# Side-chain changes in a minibinder against a bacterial pPIWI-associating nuclease domain protein

The target is a bacterial protein annotated as containing a predicted pPIWI-associating nuclease domain, and the sequence used here may be just one domain of it.

Target sequence: MPPRRSPAQIRSQLRQAQSRARSNQQKLNQAIRNYNRQVDKVNASRRKFVNEYNAAVRQYNRSVDAFNREQKRRAATARTNRSRLEQELRRLDRATTSRTVRTEFRTSVDSLAASAARFQDGHSAAWSTTDLGDLLQGEAANSVATLSALLTDEEVPDGDPEQVQQSMLRDVLEELDPEIGARWTGALFALNPANPDAARHFCTSAREMLADVLDRLAPSEVVEQDDPSCDRTPQGTVSRRARIHFCLKQGGVTDRALEDFAEEDIKNVLALFQEFNSATHGRSGKFNLGQLGALKRRVEDAIYFIMRLGTAPIG

The site is mostly helical, with leucines and other nonpolar side chains lying among acidic and polar ones. The binder is a helical miniprotein of 69 residues that meets it through helices 1 and 3.

Starting binder: MLKMYRNLLFSLGKFFGAFAKFMGGSDKEKVDKIVDKFQKDVEKAKSKKEFKKALKKFLKDLLKFLENN

The predicted pose of the binder on its target:
């Protein structure tokens, strides 16, 4: 039963309700002002990304024109080289000549080296369509190189194990985070033909490296602030998918096709670690120096790809 | 070993599938068909030799597409 109210009680309750309503209106106004400030910040970032993207498109168009003029001077050589690539890959099925395959993979390494040099200069580089095209082509060529090395019974040259332990990413990772740089150096140290468990040691370290790089580029608190509804693991933590999505947004590219590719690329590198670990069966020496080199380059390519996607210019 | 080859070859196909989405139009359709054929060849492959054959055919088709565009 509701209690009977006196006129004084009614007036007091009305004043209390009015005070609560005023307080709630002030809280709402504060929240609206806070929301508008955040919207202004997002809109400023968005305008900056749009301007940078449009500049990258104009740069791409100029680069395409310059590339087309360059290609016209080399058109016969380029068409001949593309036809020779197809013939050389057909020789892969016949399985005796590794030098032709290395020529094609050298072009991919040169593209990676050029992209790494631009990254290492510390330029806040907006993505150009030329750079994005080079990155995607580089990943495709690097994946072919890895598969060719794994699918051939190539003789391992009398190799210098220090060559396999060398990495163009060392300085870049050190600059990103000295602890990540140290872990990468340790992972590379495991790649020694005298190490009977080189693949297992390297894969264990490399798995942590991929996670560490992604976490550094897309820290949980930053991802959650950007999208409170981001994808999460069953344990409620920010998922790898959500971090990849954030990195791509940070780079000014919001294409779902590229997001899907990046997620799949990382998944296949992680699955590669599982396959290499399973193939050892606790036995040493199952992989030669060439295969360890291919494994290392695949991991380098993945790290570099993630870093290029996640280190878009700020400002 | 065969599972590893299959996974890597699927990853290559998915990369070109994602790249095809940037092209759009008839170019996307052409690349999608090449990728679909490749992935079916990879699913059927039961030996290292068959994986090599699938990769060779895939790259031949891609180079032909790139030369025509």
């Amino acid at each position: 039963m509701p209690p009977r109210r006196s006129p004084a009680q009614i007036r007091s309750q009305l004043r209390q309700a009015q005070s609560r309503a005023r307080s709630n209106q002030q809280k709402l106004n504060q929240a609206i002002r806070n929301y508008n400030r955040q919207v202004d910040k997002v809109n400023a970032s968005r305008r900056k990304f749009v301007n940078e993207y449009n500049a990258a498109v104009r740069q791409y168009n100029r680069s395409v024109d310059a590339f087309n003029r360059e290609q016209k001077r080399r058109a016969a050589t380029a068409r001949t080289n593309r036809s020779r690539l197809e013939q050389e890959l057909r020789r892969l099925d016949r399985a005796t000549t590794s030098r032709t395959v290395r020529t094609e993979f050298r072009t991919s390494v040169d593209s990676l080296a050029a992209s790494a040099a631009r990254f290492q200069d510390g330029h806040s580089a907006a993505w150009s369509t030329t750079d994005l095209g080079d990155l995607l082509q580089g990943e495709a060529a690097n994946s072919v190189a890895t598969l060719s090395a794994l699918l051939t019974d190539e003789e391992v040259p009398d190799g210098d194990p220090e060559q396999v332990q060398q990495s163009m990413l060392r300085d870049v990772l050190e600059e990103l985070d000295p602890e990540i740089g140290a872990r990468w150096t340790g992972a590379l140290f495991a790649l020694n033909p005298a190490n009977p468990d080189a693949a297992r040691h390297f894969c264990t370290s490399a798995r942590e490296m991929l996670a560490d790089v992604l976490d550094r580029l897309a820290p949980s608190e930053v991802v959650e602030q950007d999208d409170p509804s981001c994808d999460r693991t069953p344990q409620g933590t920010v998922s790898r998918r959500a971090r990849i999505h954030f990195c791509l947004k940070q780079g000014g590219v919001t294409d779902r096709a590229l997001e899907d590719f990046a997620e799949e690329d990382i998944k296949n590198v992680l699955a590669l670690f599982q396959e290499f670990n399973s193939a050892t069966h606790g036995r040493s020496g199952k992989f030669n120096l060439g295969q360890l080199g291919a494994l290392k380059r695949r991991v380098e390519d993945a790290i570099y790809f993630i870093m290029r996607l996640g280190t878009a210019p700020i400002g | 070993m065969l599972k590893m080859y299959r996974n890597l070859l699927f990853s290559l196909g998915k990369f070109f599938g994602a790249f095809a989405k940037f092209m759009g139009g008839s170019d996307k359709e052409k690349v999608d068909k090449i990728v679909d054929k490749f992935q079916k060849d990879v699913e059927k492959a039961k030996s290292k030799k068959e994986f090599k054959k699938a990769l060779k055919k895939f790259l031949k088709d891609l180079l032909k597409f790139l030369e025509n565009n």

Every structure and every verdict on binding here comes from computation, with no experiment behind it. Each variant makes one change to the incumbent, the best binder so far, and is compared with it.

## Leu12→Val

Binder Leu12, in helix 1, rests against target Ser143, Val144 and Leu147. With valine in its place, computed binding is about the same, and the starting design remains the incumbent. The shorter side chain reaches only target Leu147, which suggests that the other contacts add little in this design.

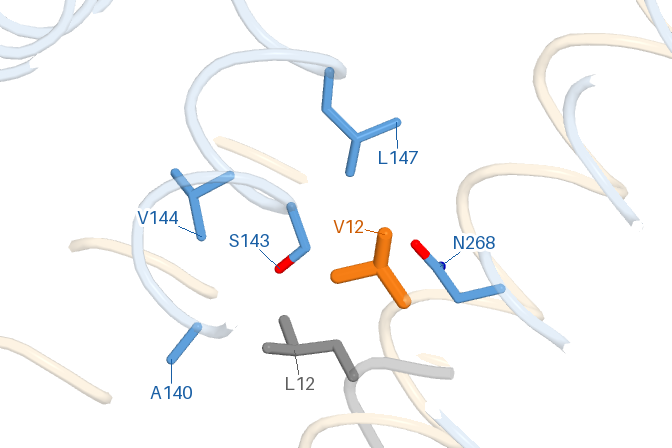
Leu12→Val near target Ser143, Val144 and Leu147, with the old side chain gray, the new one orange and target residues blue. Throughout, dashed lines are the polar contacts of just the one model drawn; only those that persist from model to model count as bonds in the text.

## Lys48→Arg

In helix 3, binder Lys48 lies against target Leu151 and forms a salt bridge with Asp153. The arginine variant comes out about level in the prediction and is not kept. It retains the positive charge and the contact with target Leu151 but loses the salt bridge, so that pairing appears dispensable.

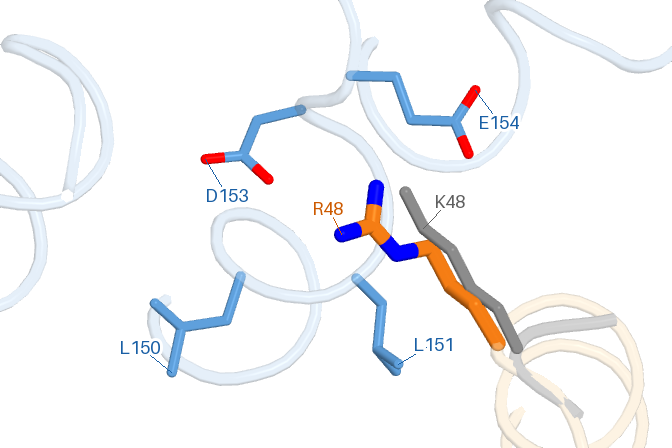
Lys48→Arg near target Leu151 and Asp153, with the old binder overlaid on the new pose.

## Lys52→Gly

This change removes the side chain of binder Lys52, which also leans on target Leu151 from helix 3. Predicted binding hardly moves, and the incumbent stays. Glycine only grazes that leucine, the pose shifts, and binder Ala18 loses contact with target Phe261. The lysine probably contributes little.

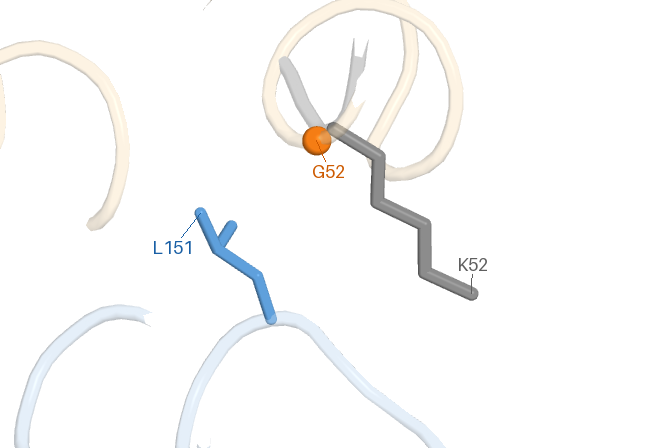
Lys52→Gly beside target Leu151, with the old binder overlaid on the new pose.

## Lys48→Gln

Neutral glutamine replaces binder Lys48, the partner of target Leu151 and Asp153. The variant performs much like the incumbent in silico and is set aside. Glutamine hydrogen-bonds to target Asp153 and to the backbone of Leu151 and Thr152. Together with the arginine result, this suggests that the position accepts several long polar side chains.

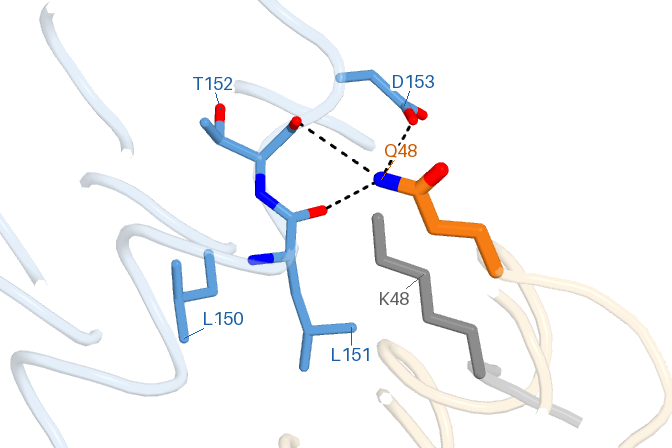
Lys48→Gln near target Leu151, Thr152 and Asp153.

## Leu9→Ala

Binder Leu9, in helix 1, touches target Leu147. Trimming it to alanine leaves computed binding about where it was, and the change is not adopted. Alanine has no lasting contact with the target, the pose shifts, and binder Leu8 also parts from target Leu147. The contacts do not explain why these losses cost so little.

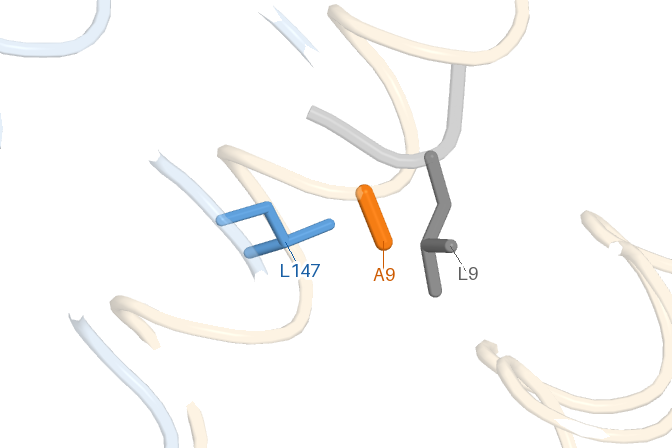
Leu9→Ala beside target Leu147.

## Ser11→Ile

Binder Ser11, in helix 1, only brushes target Glu264 and Asn268. Isoleucine here is computed to be roughly neutral, so serine stays. The larger side chain settles against target Asn268 and Ala271, and in a shifted pose binder Met4 reaches target Phe287. Extra contact alone seems insufficient to improve the design.

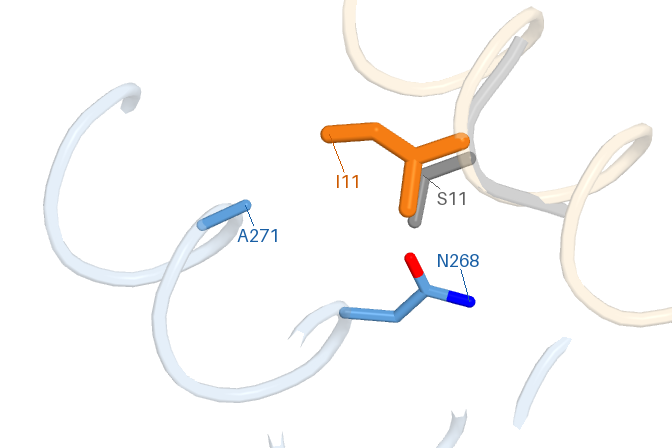
Ser11→Ile near target Asn268 and Ala271, with the old binder overlaid on the new pose.

## Phe22→Lys

Binder Phe22, late in helix 1, sets its ring against target Leu136 and Leu258. The lysine variant is predicted to bind more weakly and is dropped. It cannot be placed reliably on the target, so its contacts are unknown. A likely cause is that a charged amine suits these leucines less well than a nonpolar ring does.

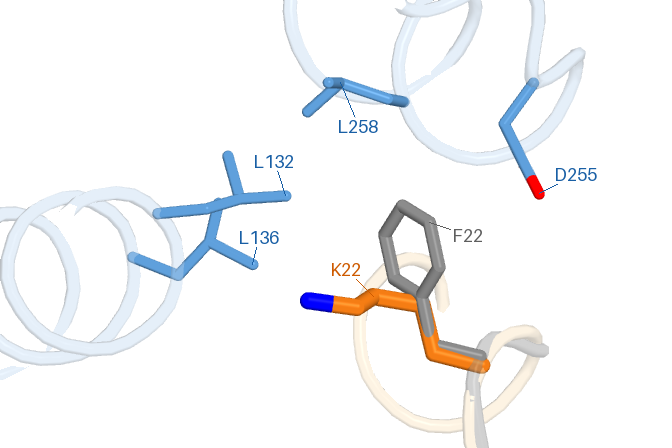
Phe22→Lys near target Leu136 and Leu258, with the variant overlaid on the earlier design's pose.

## Met4→Arg

Early in helix 1, binder Met4 lies against target Glu275. Arginine makes no clear difference to the prediction, and the incumbent holds. It touches target Glu275 and Phe276 without forming a salt bridge, while binder Ala18 loses target Phe261 and binder Phe19 loses target Leu136. The gains and losses may cancel.

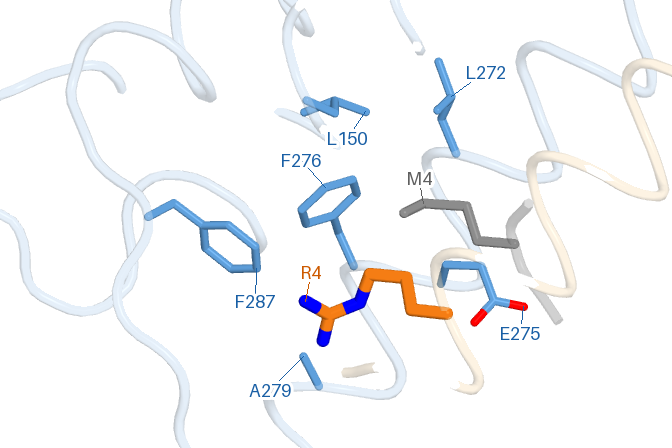
Met4→Arg near target Glu275 and Phe276.

## Leu59→Tyr

Binder Leu59, in helix 3, contacts target Leu89 and Val144. The tyrosine variant roughly ties with the incumbent in silico and is not carried forward. Its ring touches only target Val144, so this design seems to accommodate the bulk without profiting from it.

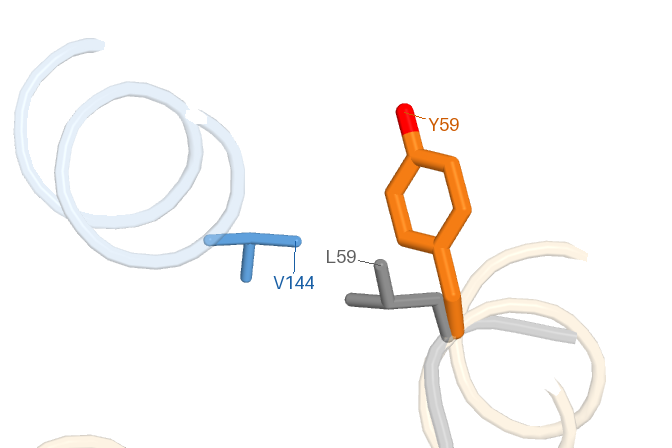
Leu59→Tyr beside target Val144, with the old binder overlaid on the new pose.

## Lys52→Phe

An aromatic ring replaces binder Lys52, which rests on target Leu151. Computed binding stays about level, and lysine is retained. The pose shifts, and phenylalanine finds no consistent partner on the target. As with glycine, the result suggests that little depends on this side chain.

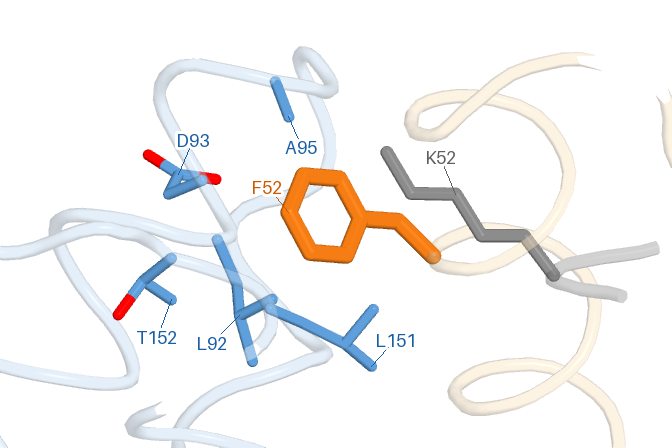
Lys52→Phe with target Leu92, Asp93 and Leu151.

## Phe19→Tyr

Binder Phe19, in helix 1, touches target Leu136, and this change adds a hydroxyl to its ring. The variant outperforms the starting design in silico and becomes the incumbent. Tyrosine keeps target Leu136 and also reaches Gln137 and Phe261. A ring with a polar tip plausibly suits this patch, where a glutamine lies beside nonpolar residues.

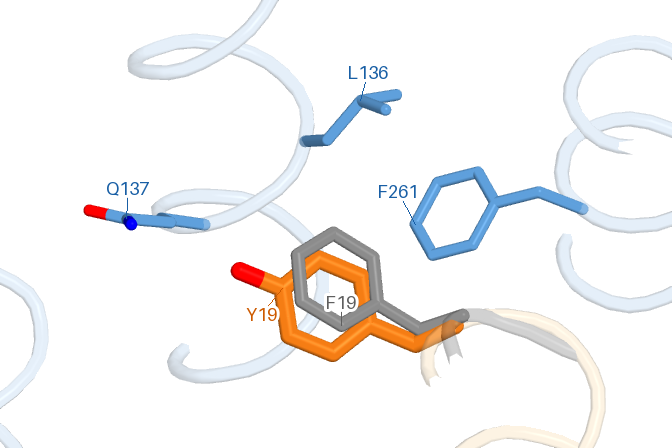
Phe19→Tyr near target Leu136, Gln137 and Phe261, with the old binder overlaid on the new pose.

## Phe16→Leu

In the new incumbent, binder Phe16 of helix 1 sits against target Ala140 and Val144. With leucine there, computed binding goes up, and the change is carried forward alongside Tyr19.

Leucine keeps both partners. Binder Tyr19 gains target Ala140, and binder Phe51 gains target Leu151. Meanwhile binder Leu12 and Leu55 lose target Val144 and Leu147, respectively, and the salt bridge from binder Lys21 to target Asp260 disappears. The smaller side chain may let the helices settle together more comfortably.

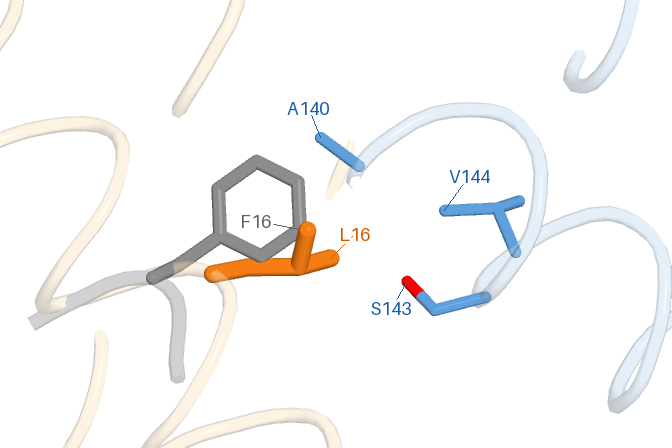
Phe16→Leu near target Ala140, Ser143 and Val144.

## Leu59→Tyr with Leu16 and Tyr19

Tyrosine again replaces binder Leu59, which now touches only target Val144. The variant comes out far behind in the prediction and is discarded. The ring reaches target Leu89, Leu92 and Val144, but binder Phe51, Leu55 and Lys56 lose their respective contacts with target Leu151, Leu92 and Leu89.

The same change is neutral in the starting design. Perhaps the incumbent now sits in a way that leaves less room, so the ring makes its contacts at its neighbors' expense.

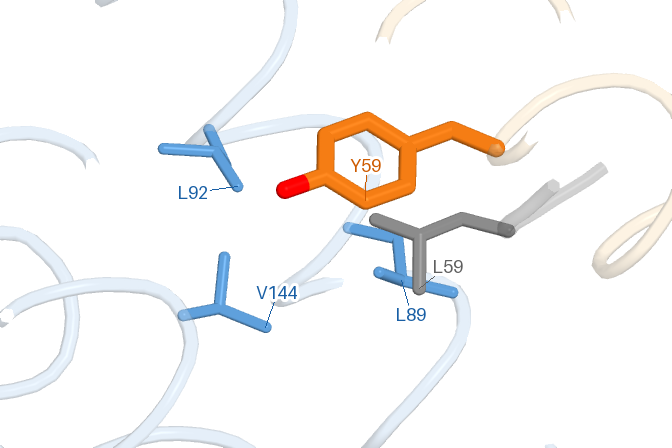
Leu59→Tyr near target Leu89, Leu92 and Val144.

## Leu63→Lys

Further along helix 3, binder Leu63 lies against target Arg82, Leu85 and Glu86. Lysine here is computed to be strongly unfavorable, and the incumbent stands. The prediction yields no dependable arrangement of the complex. Leucine probably covers nonpolar surface on this target helix, whereas lysine would bring a positive charge near target Arg82 and Leu85.

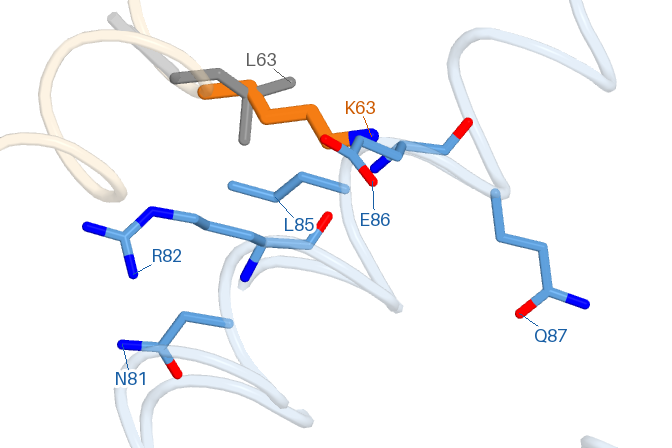
Leu63→Lys near target Arg82, Leu85 and Glu86, with the variant overlaid on the earlier design's pose.

## Phe15→Val

Binder Phe15, in helix 1, spreads across target Glu139, Ala140, Ser143, Phe261, Glu264, Asp265 and Asn268. The valine variant is predicted to bind more tightly and takes over as incumbent.

Valine touches only target Phe261, Glu264 and Asn268. Binder Leu12 regains target Val144, binder Lys14 meets target Glu264, and binder Ala18 trades target Glu264 for Asp260. The large ring may have been crowding a rather polar patch and shielding its acidic groups from water.

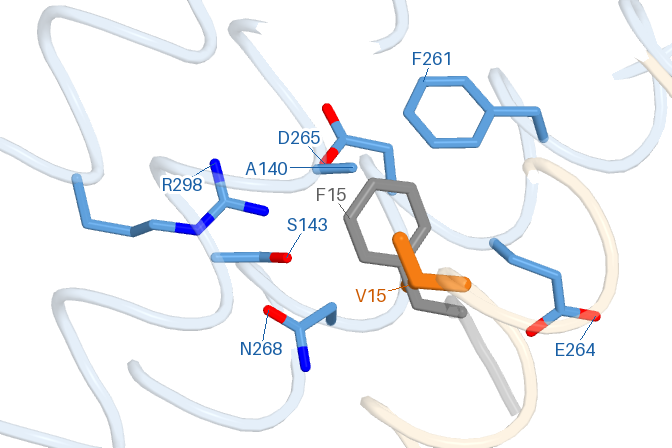
Phe15→Val near target Phe261, Glu264, Asp265 and Asn268.

## Phe51→Met

Binder Phe51, in helix 3, rests on target Leu151. Computed binding goes down with methionine, so phenylalanine stays. Methionine makes no persistent target contact. Binder Lys52 gains a hydrogen bond to the backbone of target Leu151, but binder Ala18, Lys56 and Leu63 lose target Asp260, Leu89 and Glu86, respectively. The rigid ring may brace the binder better than a flexible chain can.

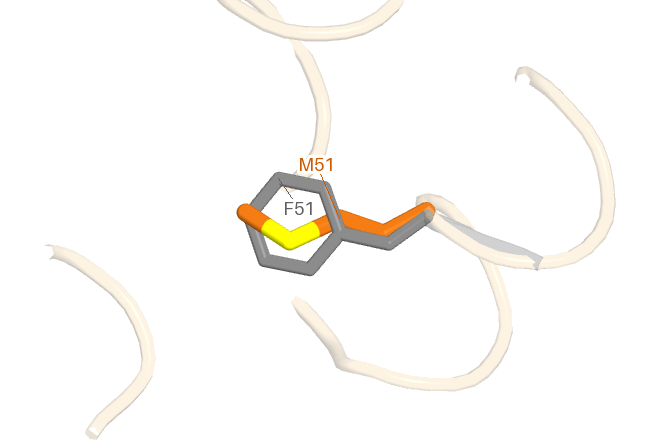
Phe51→Met, with the old binder overlaid on the new pose and no target residue near enough to draw.

## The design with Phe15→Val, Phe16→Leu and Phe19→Tyr

The best design carries these three changes, all in helix 1. It far outperforms the starting binder in silico, and its interface is predicted with confidence.

Final binder: MLKMYRNLLFSLGKVLGAYAKFMGGSDKEKVDKIVDKFQKDVEKAKSKKEFKKALKKFLKDLLKFLENN

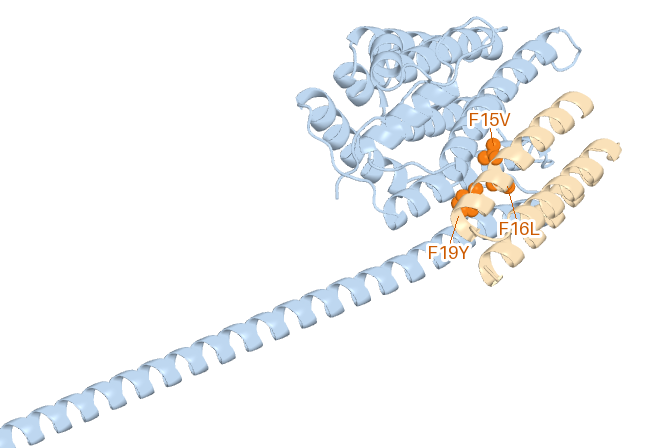
The final complex, with the target pale blue, the binder pale orange and the side chains that differ from the start as orange spheres.

## What the predictions favor against this target

On binder helix 1, the predictions favor modest nonpolar side chains at positions 15 and 16: valine against target Phe261, Glu264 and Asn268, and leucine against target Ala140 and Val144. Phenylalanine does less well at both. Rings are favored further along. Binder Tyr19 lies among target Leu136, Gln137, Ala140 and Phe261 and, in the final model, hydrogen-bonds to target Asn81. Binder Phe22 covers target Leu132, Leu136 and Leu258.

On helix 3, they favor keeping binder Phe51 against target Leu151, binder Leu59 against target Val144, and binder Leu63 against target Arg82, Leu85 and Glu86. Binder positions 4, 9, 11, 12, 48 and 52 tolerate the changes tried, including loss of the Lys48 salt bridge. Those results all come from the starting design, however, and position 59 shows that tolerance can vanish after changes elsewhere.

The predictions argue against lysine at binder position 22 or 63, methionine at 51, and tyrosine at 59 once Leu16 and Tyr19 are present. Overall, they favor a largely nonpolar face with each side chain sized to its patch, even where that means touching less of the target.